Biochemist: The target is barstar, the barnase inhibitor, from Cyanophyceae: MNNILATLQGDREPGIYTITGDLALDELIAACEERHFKLFVIEGDRIASKSDFLRESSQVMNFPDYFGANWDGFEECLTDLEWLPANGYVVLYLHPEHFATAQPDDWAVLISILRSAVEQWKDTESPLFVFLQPHPSSSIEFEKL

The starting antibody Fv, with heavy (HC) and light (LC) chains each numbered sequentially, is: VH: QVQLQHSGGGLEQPGGSLRISCAASGFTVSDYLISWVRQAPGKGLQWVSTILGKKDSAHYADSVRGRFTVSRDTSKNMVYLQMNSLRVEDTALYYCVKHEGMSQFWGQGTLVTVSS VL: DIQMTQSPATLSVSPGETVTLSCRASQSVIIYLAWYRHKAGQAPMILVSGGSVLYSGAPARFSGSGYGTEFTLTITSLQSEDFAVYYCLQQQGGQLTFGQGTKVEVK

A model of the two together, with the target as the first chain:
Amino acid sequence: MNNILATLQGDREPGIYTITGDLALDELIAACEERHFKLFVIEGDRIASKSDFLRESSQVMNFPDYFGANWDGFEECLTDLEWLPANGYVVLYLHPEHFATAQPDDWAVLISILRSAVEQWKDTESPLFVFLQPHPSSSIEFEKL
Amino acid sequence: QVQLQHSGGGLEQPGGSLRISCAASGFTVSDYLISWVRQAPGKGLQWVSTILGKKDSAHYADSVRGRFTVSRDTSKNMVYLQMNSLRVEDTALYYCVKHEGMSQFWGQGTLVTVSS
Amino acid sequence: DIQMTQSPATLSVSPGETVTLSCRASQSVIIYLAWYRHKAGQAPMILVSGGSVLYSGAPARFSGSGYGTEFTLTITSLQSEDFAVYYCLQQQGGQLTFGQGTKVEVK
């Protein structure tokens, strides 16, 4: 058992975490539905660039038509989400190493945005959690769960 | 309780116009994605349009783009579908649909008939 | 554009049987798939959300599974109200795409 459910209940502060154990996706889906959390699943196997990430994330998060497909637009939409009100938000980013390896400068910008968004949501009643599940051989490291 | 109450359906001629409405209670329409979905007689369900956010950003199916406009009135908690340049193939039962998480809440629908 | 293909188109079965319906997406919809039962004269009723999670209030005889491009709905011990049309629905980017439906009819 990983500590994902305990983290969502407040045992850990909102943040960016690395998942190192088995992920029961069906259990995570059910837990988010029960808590009225929005779950955003990003399939990193299809993401090796900034444009790939912006396209995939905008579809998953239902970004409005005015989304400009740039980092400023992504941050603005991620910290807004007024069209998806919820008690909390969960980003599950599977296989993030493809993007991190292919475009490390843009990867660093994404991480900076995610950190900023996590902090901005702490000022609200709806926390943002980011869970990364890299391949075990990846050098991607955040606080492990 | 979430409820979606339809009105405004009826009979129209090809080339005509009609506005159908969806009154929401139990939630604020500007806080959610709201879609119109239709079902022609003997056919499956077909997505028509979705309205997003406070700026009335919208998506349309290709078959209605340029002819239909989705809008809302937040003060009345209403969503509208303005249908112009109606065609016989627009004949359908029209539902408004509230999106919540990965699920949807449906109204009972209103019938639009387009015939000569 | 994403295409959702359901199979079979029609299924003739007896009450009490267990059936499995399939839905295939032309490209990954990840987990963003729902199953609906649609009886004539009624609004569609959601059964499963997130590909696999039984919706609150849906009968326990329904279960869903799948991820990405391949999804199934299983109905155990069919009841009289289960003879209806079933739709899969994907939702991404503010657009909806329905499968063409599977009609489950009494044999």
């Amino acid at each position: 058992m990983n500590n994902i459910l305990a983290t969502l209940q407040g045992d850990r502060e909102p943040g960016i975490y690395t998942i190192t154990g088995d992920l029961a996706l069906d259990e995570l889906i059910a837990a988010c539905e029960e808590r009225h959390f929005k779950l955003f699943v990003i399939e990193g196997d299809r993401i090796a660039s900034k444009s790939d990430f912006l396209r995939e994330s905008s579809q998953v998060m239902n970004f409005p038509d005015y989304f400009g497909a740039n980092w400023d637009g992504f941050e603005e939409c991620l910290t807004d989400l007024e069209w998806l009100p919820a008690n909390g938000y969960v980003v599950l980013y599977l296989h993030p190493e493809h993007f991190a390896t292919a475009q490390p400068d843009d990867w660093a910008v994404l991480i900076s945005i995610l950190r900023s968004a996590v902090e901005q949501w702490k000022d609200t009643e709806s926390p943002l959690f980011v869970f990364l599940q890299p391949h075990p051989s990846s050098s991607i490291e955040f606080e492990k769960l | 309780q979430v409820q979606l109450q339809h009105s405004g359906g009826g009979l129209e001629q090809p080339g005509g116009s009609l506005r159908i409405s969806c009154a929401a209670s139990g939630f604020t329409v500007s806080d959610y994605l709201i879609s119109w979905v239709r079902q022609a007689p003997g056919k499956g369900l077909q997505w028509v349009s979705t309205i997003l956010g406070k700026k009335d950003s919208a998506h349309y199916a290709d078959s209605v783009r340029g002819r239909f406009t989705v809008s809302r009135d937040t003060s009345k908690n209403m969503v509208y579908l303005q249908m112009n340049s109606l065609r016989v193939e627009d004949t359908a039962l029209y539902y408004c649909v509230k999106h919540e998480g990965m699920s949807q809440f449906w109204g009972q629908g209103t019938l639009v008939t387009v015939s000569s | 554009d994403i295409q959702m293909t359901q199979s079979p188109a029609t299924l003739s079965v007896s009450p009490g049987e267990t059936v499995t319906l399939s839905c295939r997406a032309s490209q990954s919809v990840i987990i963003y798939l729902a199953w609906y039962r649609h009886k004539a004269g009624q609004a569609p009723m959601i059964l499963v959300s997130g590909g696999s999670v039984l919706y609150s209030g849906a009968p326990a005889r329904f279960s869903g599974s799948g991820y990405g491009t391949e999804f199934t709905l299983t109905i155990t011990s069919l009841q009289s109200e289960d003879f209806a049309v079933y739709y899969c629905l994907q939702q991404q980017g503010g657009q909806l795409t329905f499968g063409q439906g599977t009609k489950v009819e009494v044999k």

Structural biologist: All the structures and outcomes here are computed predictions about the binding interface, not measurements.

Biochemist: In terms of binding, is the first trial, LC I30T with LC V53L, an improvement or a regression from the start?

Structural biologist: A predicted regression, so neither replacement stays. LC T30 lies against target V41 and E43, as the isoleucine does. LC L53 still touches target I29 and A30 and also reaches E33, while target V60 trades its contact with LC Y32 for one with LC Q92. Polar threonine may cover V41 less well, but either replacement could be responsible.

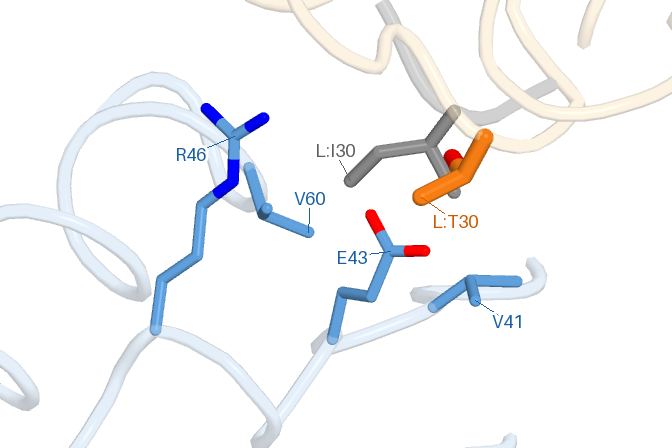
LC I30T near target V41, E43, R46 and V60, with the old side chain gray, the new one orange and target residues blue. Each close-up shows one of several predicted models, with close polar atoms joined by dashes; some don't hold up in repeat predictions, and the text doesn't count them.

Biochemist: What's the verdict on HC H99Q, in CDR-H3?

Structural biologist: Unfavourable, with weaker predicted binding. Neither side chain has a lasting contact with barstar, yet HC L52 loses touch with target P64. The effect is presumably indirect, perhaps through how the histidine supports the loops.

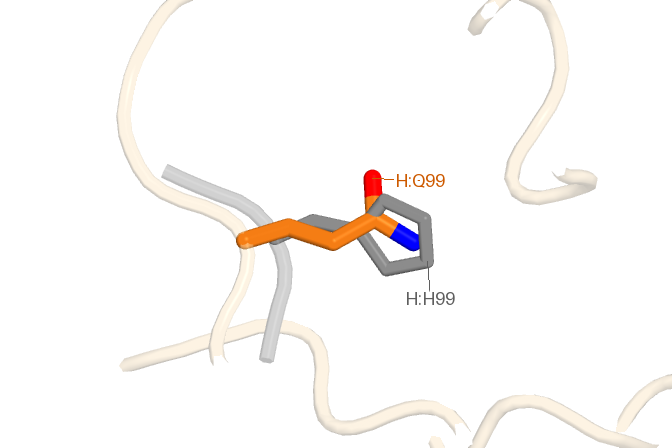
HC H99Q, with no target residue near enough to draw.

Biochemist: Could HC G53A with LC Y32D cost the binder some of its grip?

Structural biologist: Yes, the modelled grip loosens. LC Y32, in CDR-L1, hydrogen-bonds to the backbone of target L39 and V41 and rests against V60. Aspartate, probably too short to span that gap, only grazes V60. HC A53 gains contact with target W83, but hydrogen bonds from HC K54 to target E82 and from LC S28 to target E43 disappear. I suspect the lost tyrosine, though this trial doesn't isolate it.

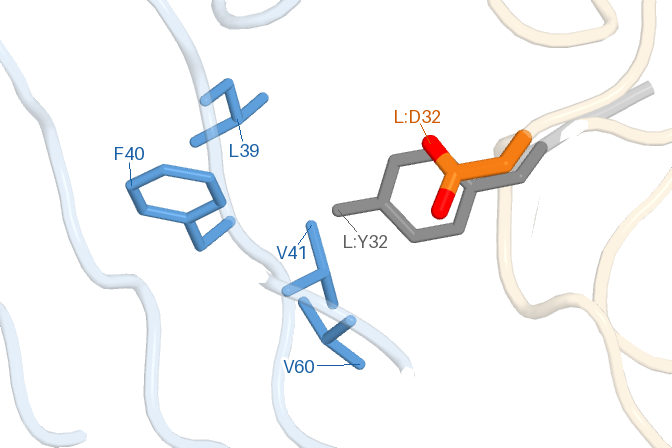
LC Y32D with target L39, F40, V41 and V60.

Biochemist: Is the HC M102N variant a stronger binder?

Structural biologist: No, it's predicted to be far weaker. HC M102, in CDR-H3, leans on target E33. The variant can't be placed reliably on barstar, so there are no trustworthy new contacts to explain the drop.

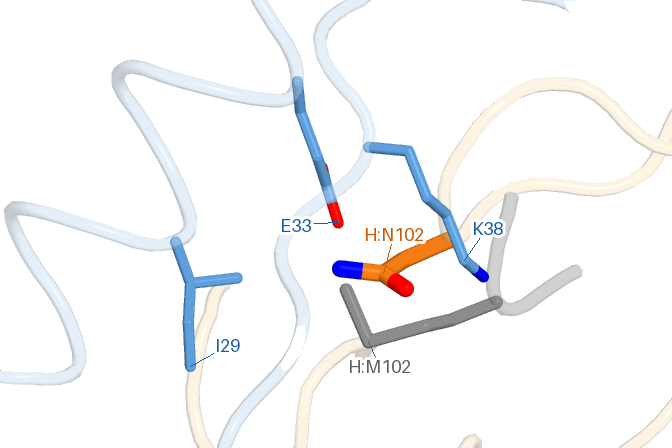
HC M102N with target I29, E33 and K38.

Biochemist: If HC A58N, LC I30Q and LC I31Y went in together, would the complex be more or less stable?

Structural biologist: Much less stable, by prediction. LC I31 nestles among target L25, I29, L39 and V41, all hydrophobic. Tyrosine keeps only I29 and L39, adding a hydrogen bond to the L39 backbone. LC Q30 bonds to the backbone of target V41 but leaves E43, and HC N58 loses alanine's faint contact with target D65. The binder also shifts, possibly to accommodate the bulky ring, though the three effects can't be separated.

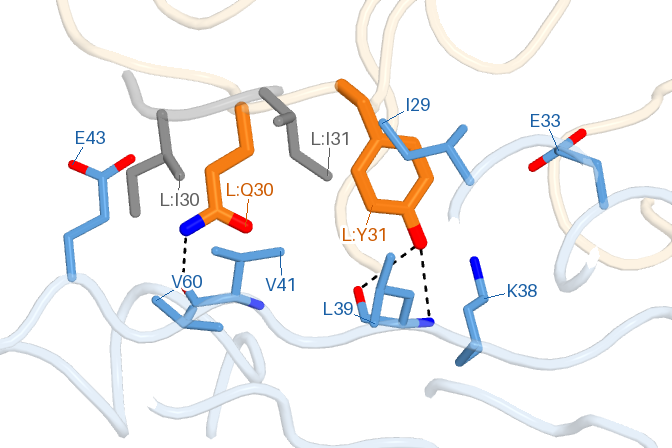
LC I31Y and LC I30Q with target I29, E33, K38, L39, V41, E43 and V60.

Biochemist: Can you tell me whether HC S103Y damages the interface?

Structural biologist: Yes, binding is expected to suffer badly. HC S103 has no persistent contact with barstar, and the variant's position on the target is uncertain. A large ring might disturb CDR-H3, but the contacts can't show that. The starting design remains the best design so far.

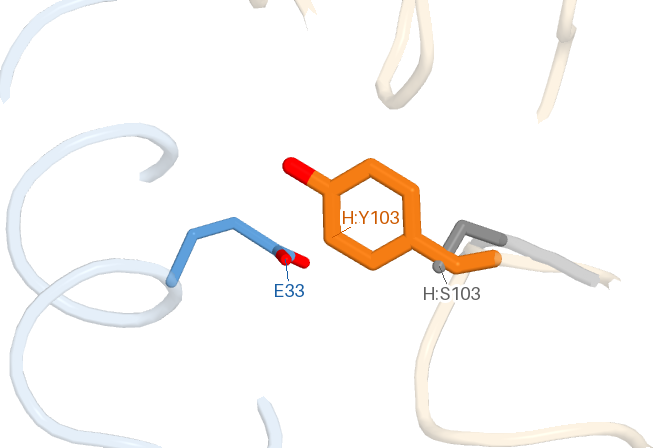
HC S103Y laid onto the earlier design's pose, near target E33.

Biochemist: Is the combination of HC S57I, HC M102N and LC G94N an improvement or a regression?

Structural biologist: An improvement in predicted binding, and all three carry forward. HC S57, in CDR-H2, only brushes target P64, D65 and Y66, whereas isoleucine settles against the proline and tyrosine rings, suitable partners for a hydrophobic side chain. In CDR-L3, LC G94 hardly reaches target N62, but asparagine lies against it and hydrogen-bonds to the backbone of target F63. HC N102 keeps the contact with target E33 and adds a hydrogen bond. Elsewhere, HC L52 meets target W83 and LC S49 bonds to target E33, while LC S52 loses its bond to target D26. Since HC M102N fares so poorly alone, its effect appears to depend on the accompanying replacements.

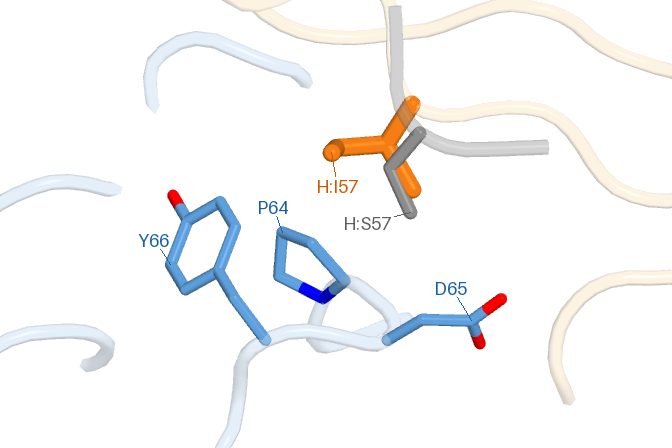
HC S57I with target P64, D65 and Y66.

Biochemist: On that new background, what's the verdict on HC I57G with LC I30G?

Structural biologist: Very unfavourable, with much weaker predicted binding. Glycine removes the side chains covering target P64 and Y66 at one site and V41 and E43 at the other, and no dependable bound arrangement emerges. Lost packing and floppier loops are both plausible causes.

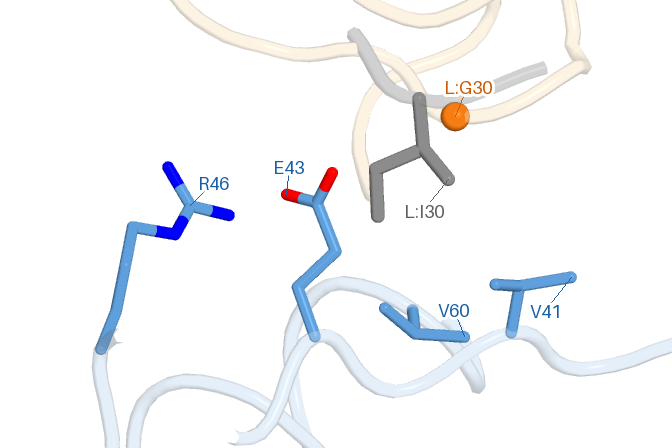
LC I30G laid onto the earlier design's pose, near target V41, E43, R46 and V60.

Biochemist: Could LC V53I, in CDR-L2, cost the binder some grip?

Structural biologist: Yes, the predicted grip loosens sharply. Both side chains touch target I29, A30 and E33, but LC I31 loses its contact with target L39. The extra carbon may crowd a snug site, which would fit the earlier leucine trial, though the contacts hardly explain so large a drop.

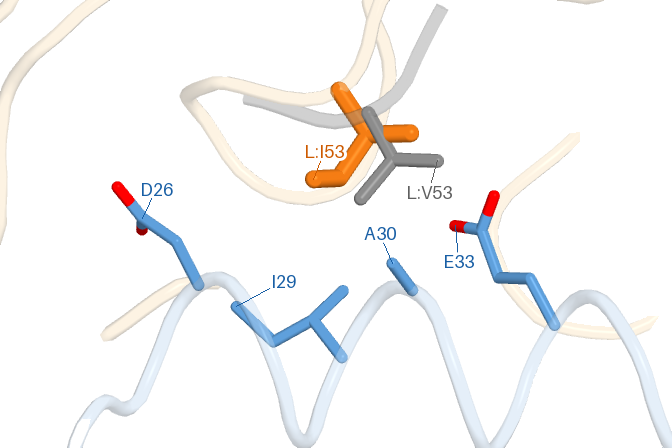
LC V53I with target D26, I29, A30 and E33.

Biochemist: Is the LC Y32N variant a stronger binder?

Structural biologist: No, it's modelled as weaker. The hydrogen bonds to the backbone of target L39 and V41 vanish, along with the packing against V60, and asparagine finds no lasting partner. Like aspartate, it is polar but short, suggesting that this site needs tyrosine's reach.

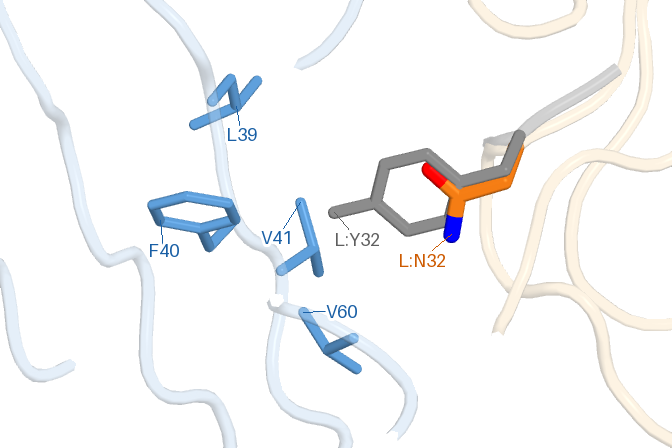
LC Y32N with target L39, F40, V41 and V60.

Biochemist: If HC L33M went into CDR-H1, would the complex be more or less stable?

Structural biologist: More stable in the prediction, making this the best design so far. The contacts don't explain why. Leucine skims target W83, methionine has no consistent target contact, and HC I57 even loses touch with target Y66.

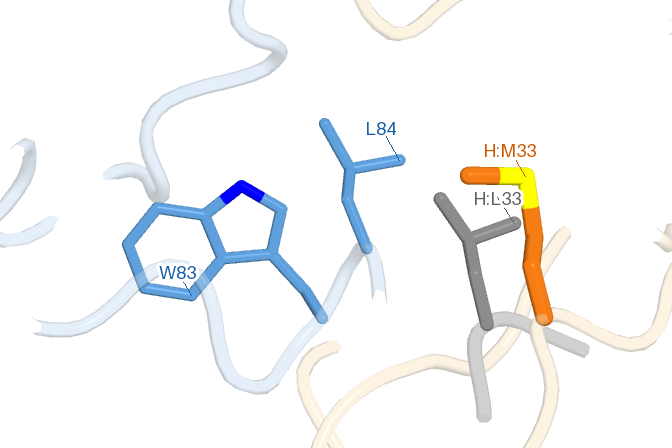
HC L33M with target W83 and L84.

Biochemist: Would you be able to tell me whether HC K54H, in CDR-H2, damages the interface?

Structural biologist: Yes, predicted binding suffers, so lysine stays. Both residues lie against target E82 and hydrogen-bond to it through their own backbone, and histidine adds a side-chain bond. However, HC N102 loses its packing against target E33, and LC N94 its bond to the target F63 backbone. Those losses may outweigh the gain, and lysine's positive charge may better suit the glutamate.

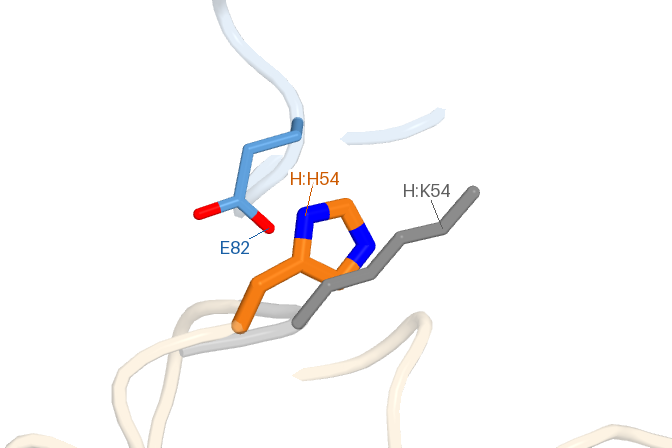
HC K54H with target E82.

Biochemist: Is HC I57V with LC I30V an improvement or a regression over the best design so far?

Structural biologist: A large predicted regression. HC V57 touches target D65 and Y66 as well as isoleucine's partner P64, and LC V30 keeps target V41 and E43. HC K55 gains contact with target Y66 and the HC G101 backbone bonds to target K38, while HC N102 loses its packing against target E33. That doesn't account for the drop, and it shows that more contacts need not mean a better fit.

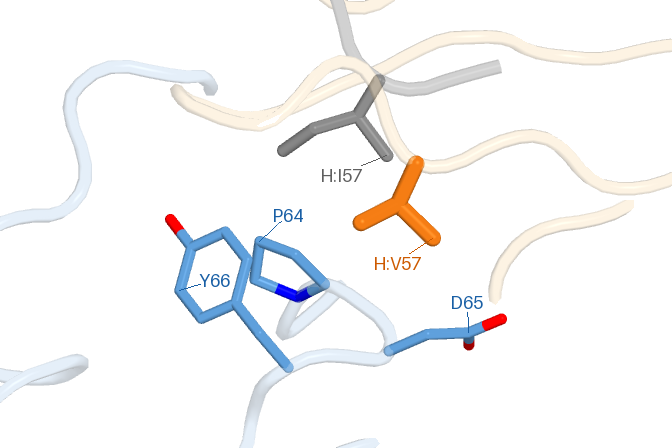
HC I57V with target P64, D65 and Y66.

Biochemist: What's the verdict on HC G101N with LC Q92M?

Structural biologist: Favourable: computed binding improves, and both are kept. In CDR-H3, HC G101 merely grazes target K38, whereas asparagine rests against target H36 and hydrogen-bonds to it, as an amide is well suited to do. In CDR-L3, LC Q92 only skims target Q59 and V60, while flexible methionine lies against Q59. LC S52 regains its bond to target D26, and HC N102 loses its packing against target E33. Either replacement, or both, could supply the benefit.

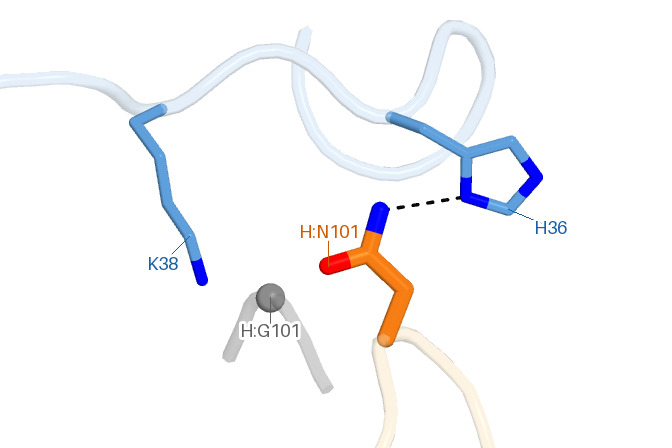
HC G101N with target H36 and K38.

Biochemist: Which design is best overall?

Structural biologist: That last one, carrying HC L33M, S57I, G101N and M102N, and LC Q92M and G94N. It is predicted to bind far better than the start, with a confidently modelled interface: VH: QVQLQHSGGGLEQPGGSLRISCAASGFTVSDYMISWVRQAPGKGLQWVSTILGKKDIAHYADSVRGRFTVSRDTSKNMVYLQMNSLRVEDTALYYCVKHENNSQFWGQGTLVTVSS VL: DIQMTQSPATLSVSPGETVTLSCRASQSVIIYLAWYRHKAGQAPMILVSGGSVLYSGAPARFSGSGYGTEFTLTITSLQSEDFAVYYCLQQMGNQLTFGQGTKVEVK

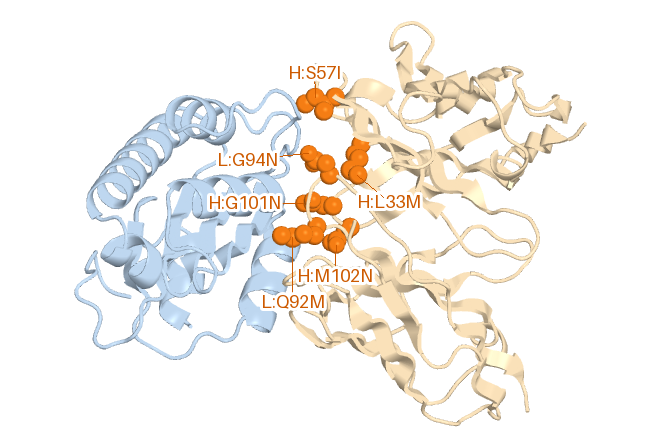
The whole final complex, with barstar pale blue, the binder pale orange and side chains that differ from the start as orange spheres.

Biochemist: So what does this target want from a binder?

Structural biologist: The predictions favour aliphatic side chains on barstar's hydrophobic patch: LC I31 among target L25, I29, L39 and V41, LC I30 beside target V41, and compact LC V53 against target I29 and A30. Hydrogen bonds surround them, from the long LC Y32 to the target backbone, from LC S28 and Y67 to target E43, and from LC S52 to target D26.

Along target Q59 to P64, they favour LC M92 and HC I57 for packing, with the LC G93 backbone and LC N94 amide for hydrogen bonds. HC L52 and I57 cover target W83, HC K54 meets target E82, and HC N101 offers an amide to target H36. Among the retained replacements, only HC L33M shows its benefit alone, apparently indirectly.

The predictions disfavour short polar residues at LC 32, enlarging LC V53, and histidine at HC 54. Combinations that replace LC I30 or I31, or shrink HC I57, also fare poorly, although the blame can't be assigned singly. They also favour keeping HC H99 and S103, even though neither holds a lasting contact with barstar.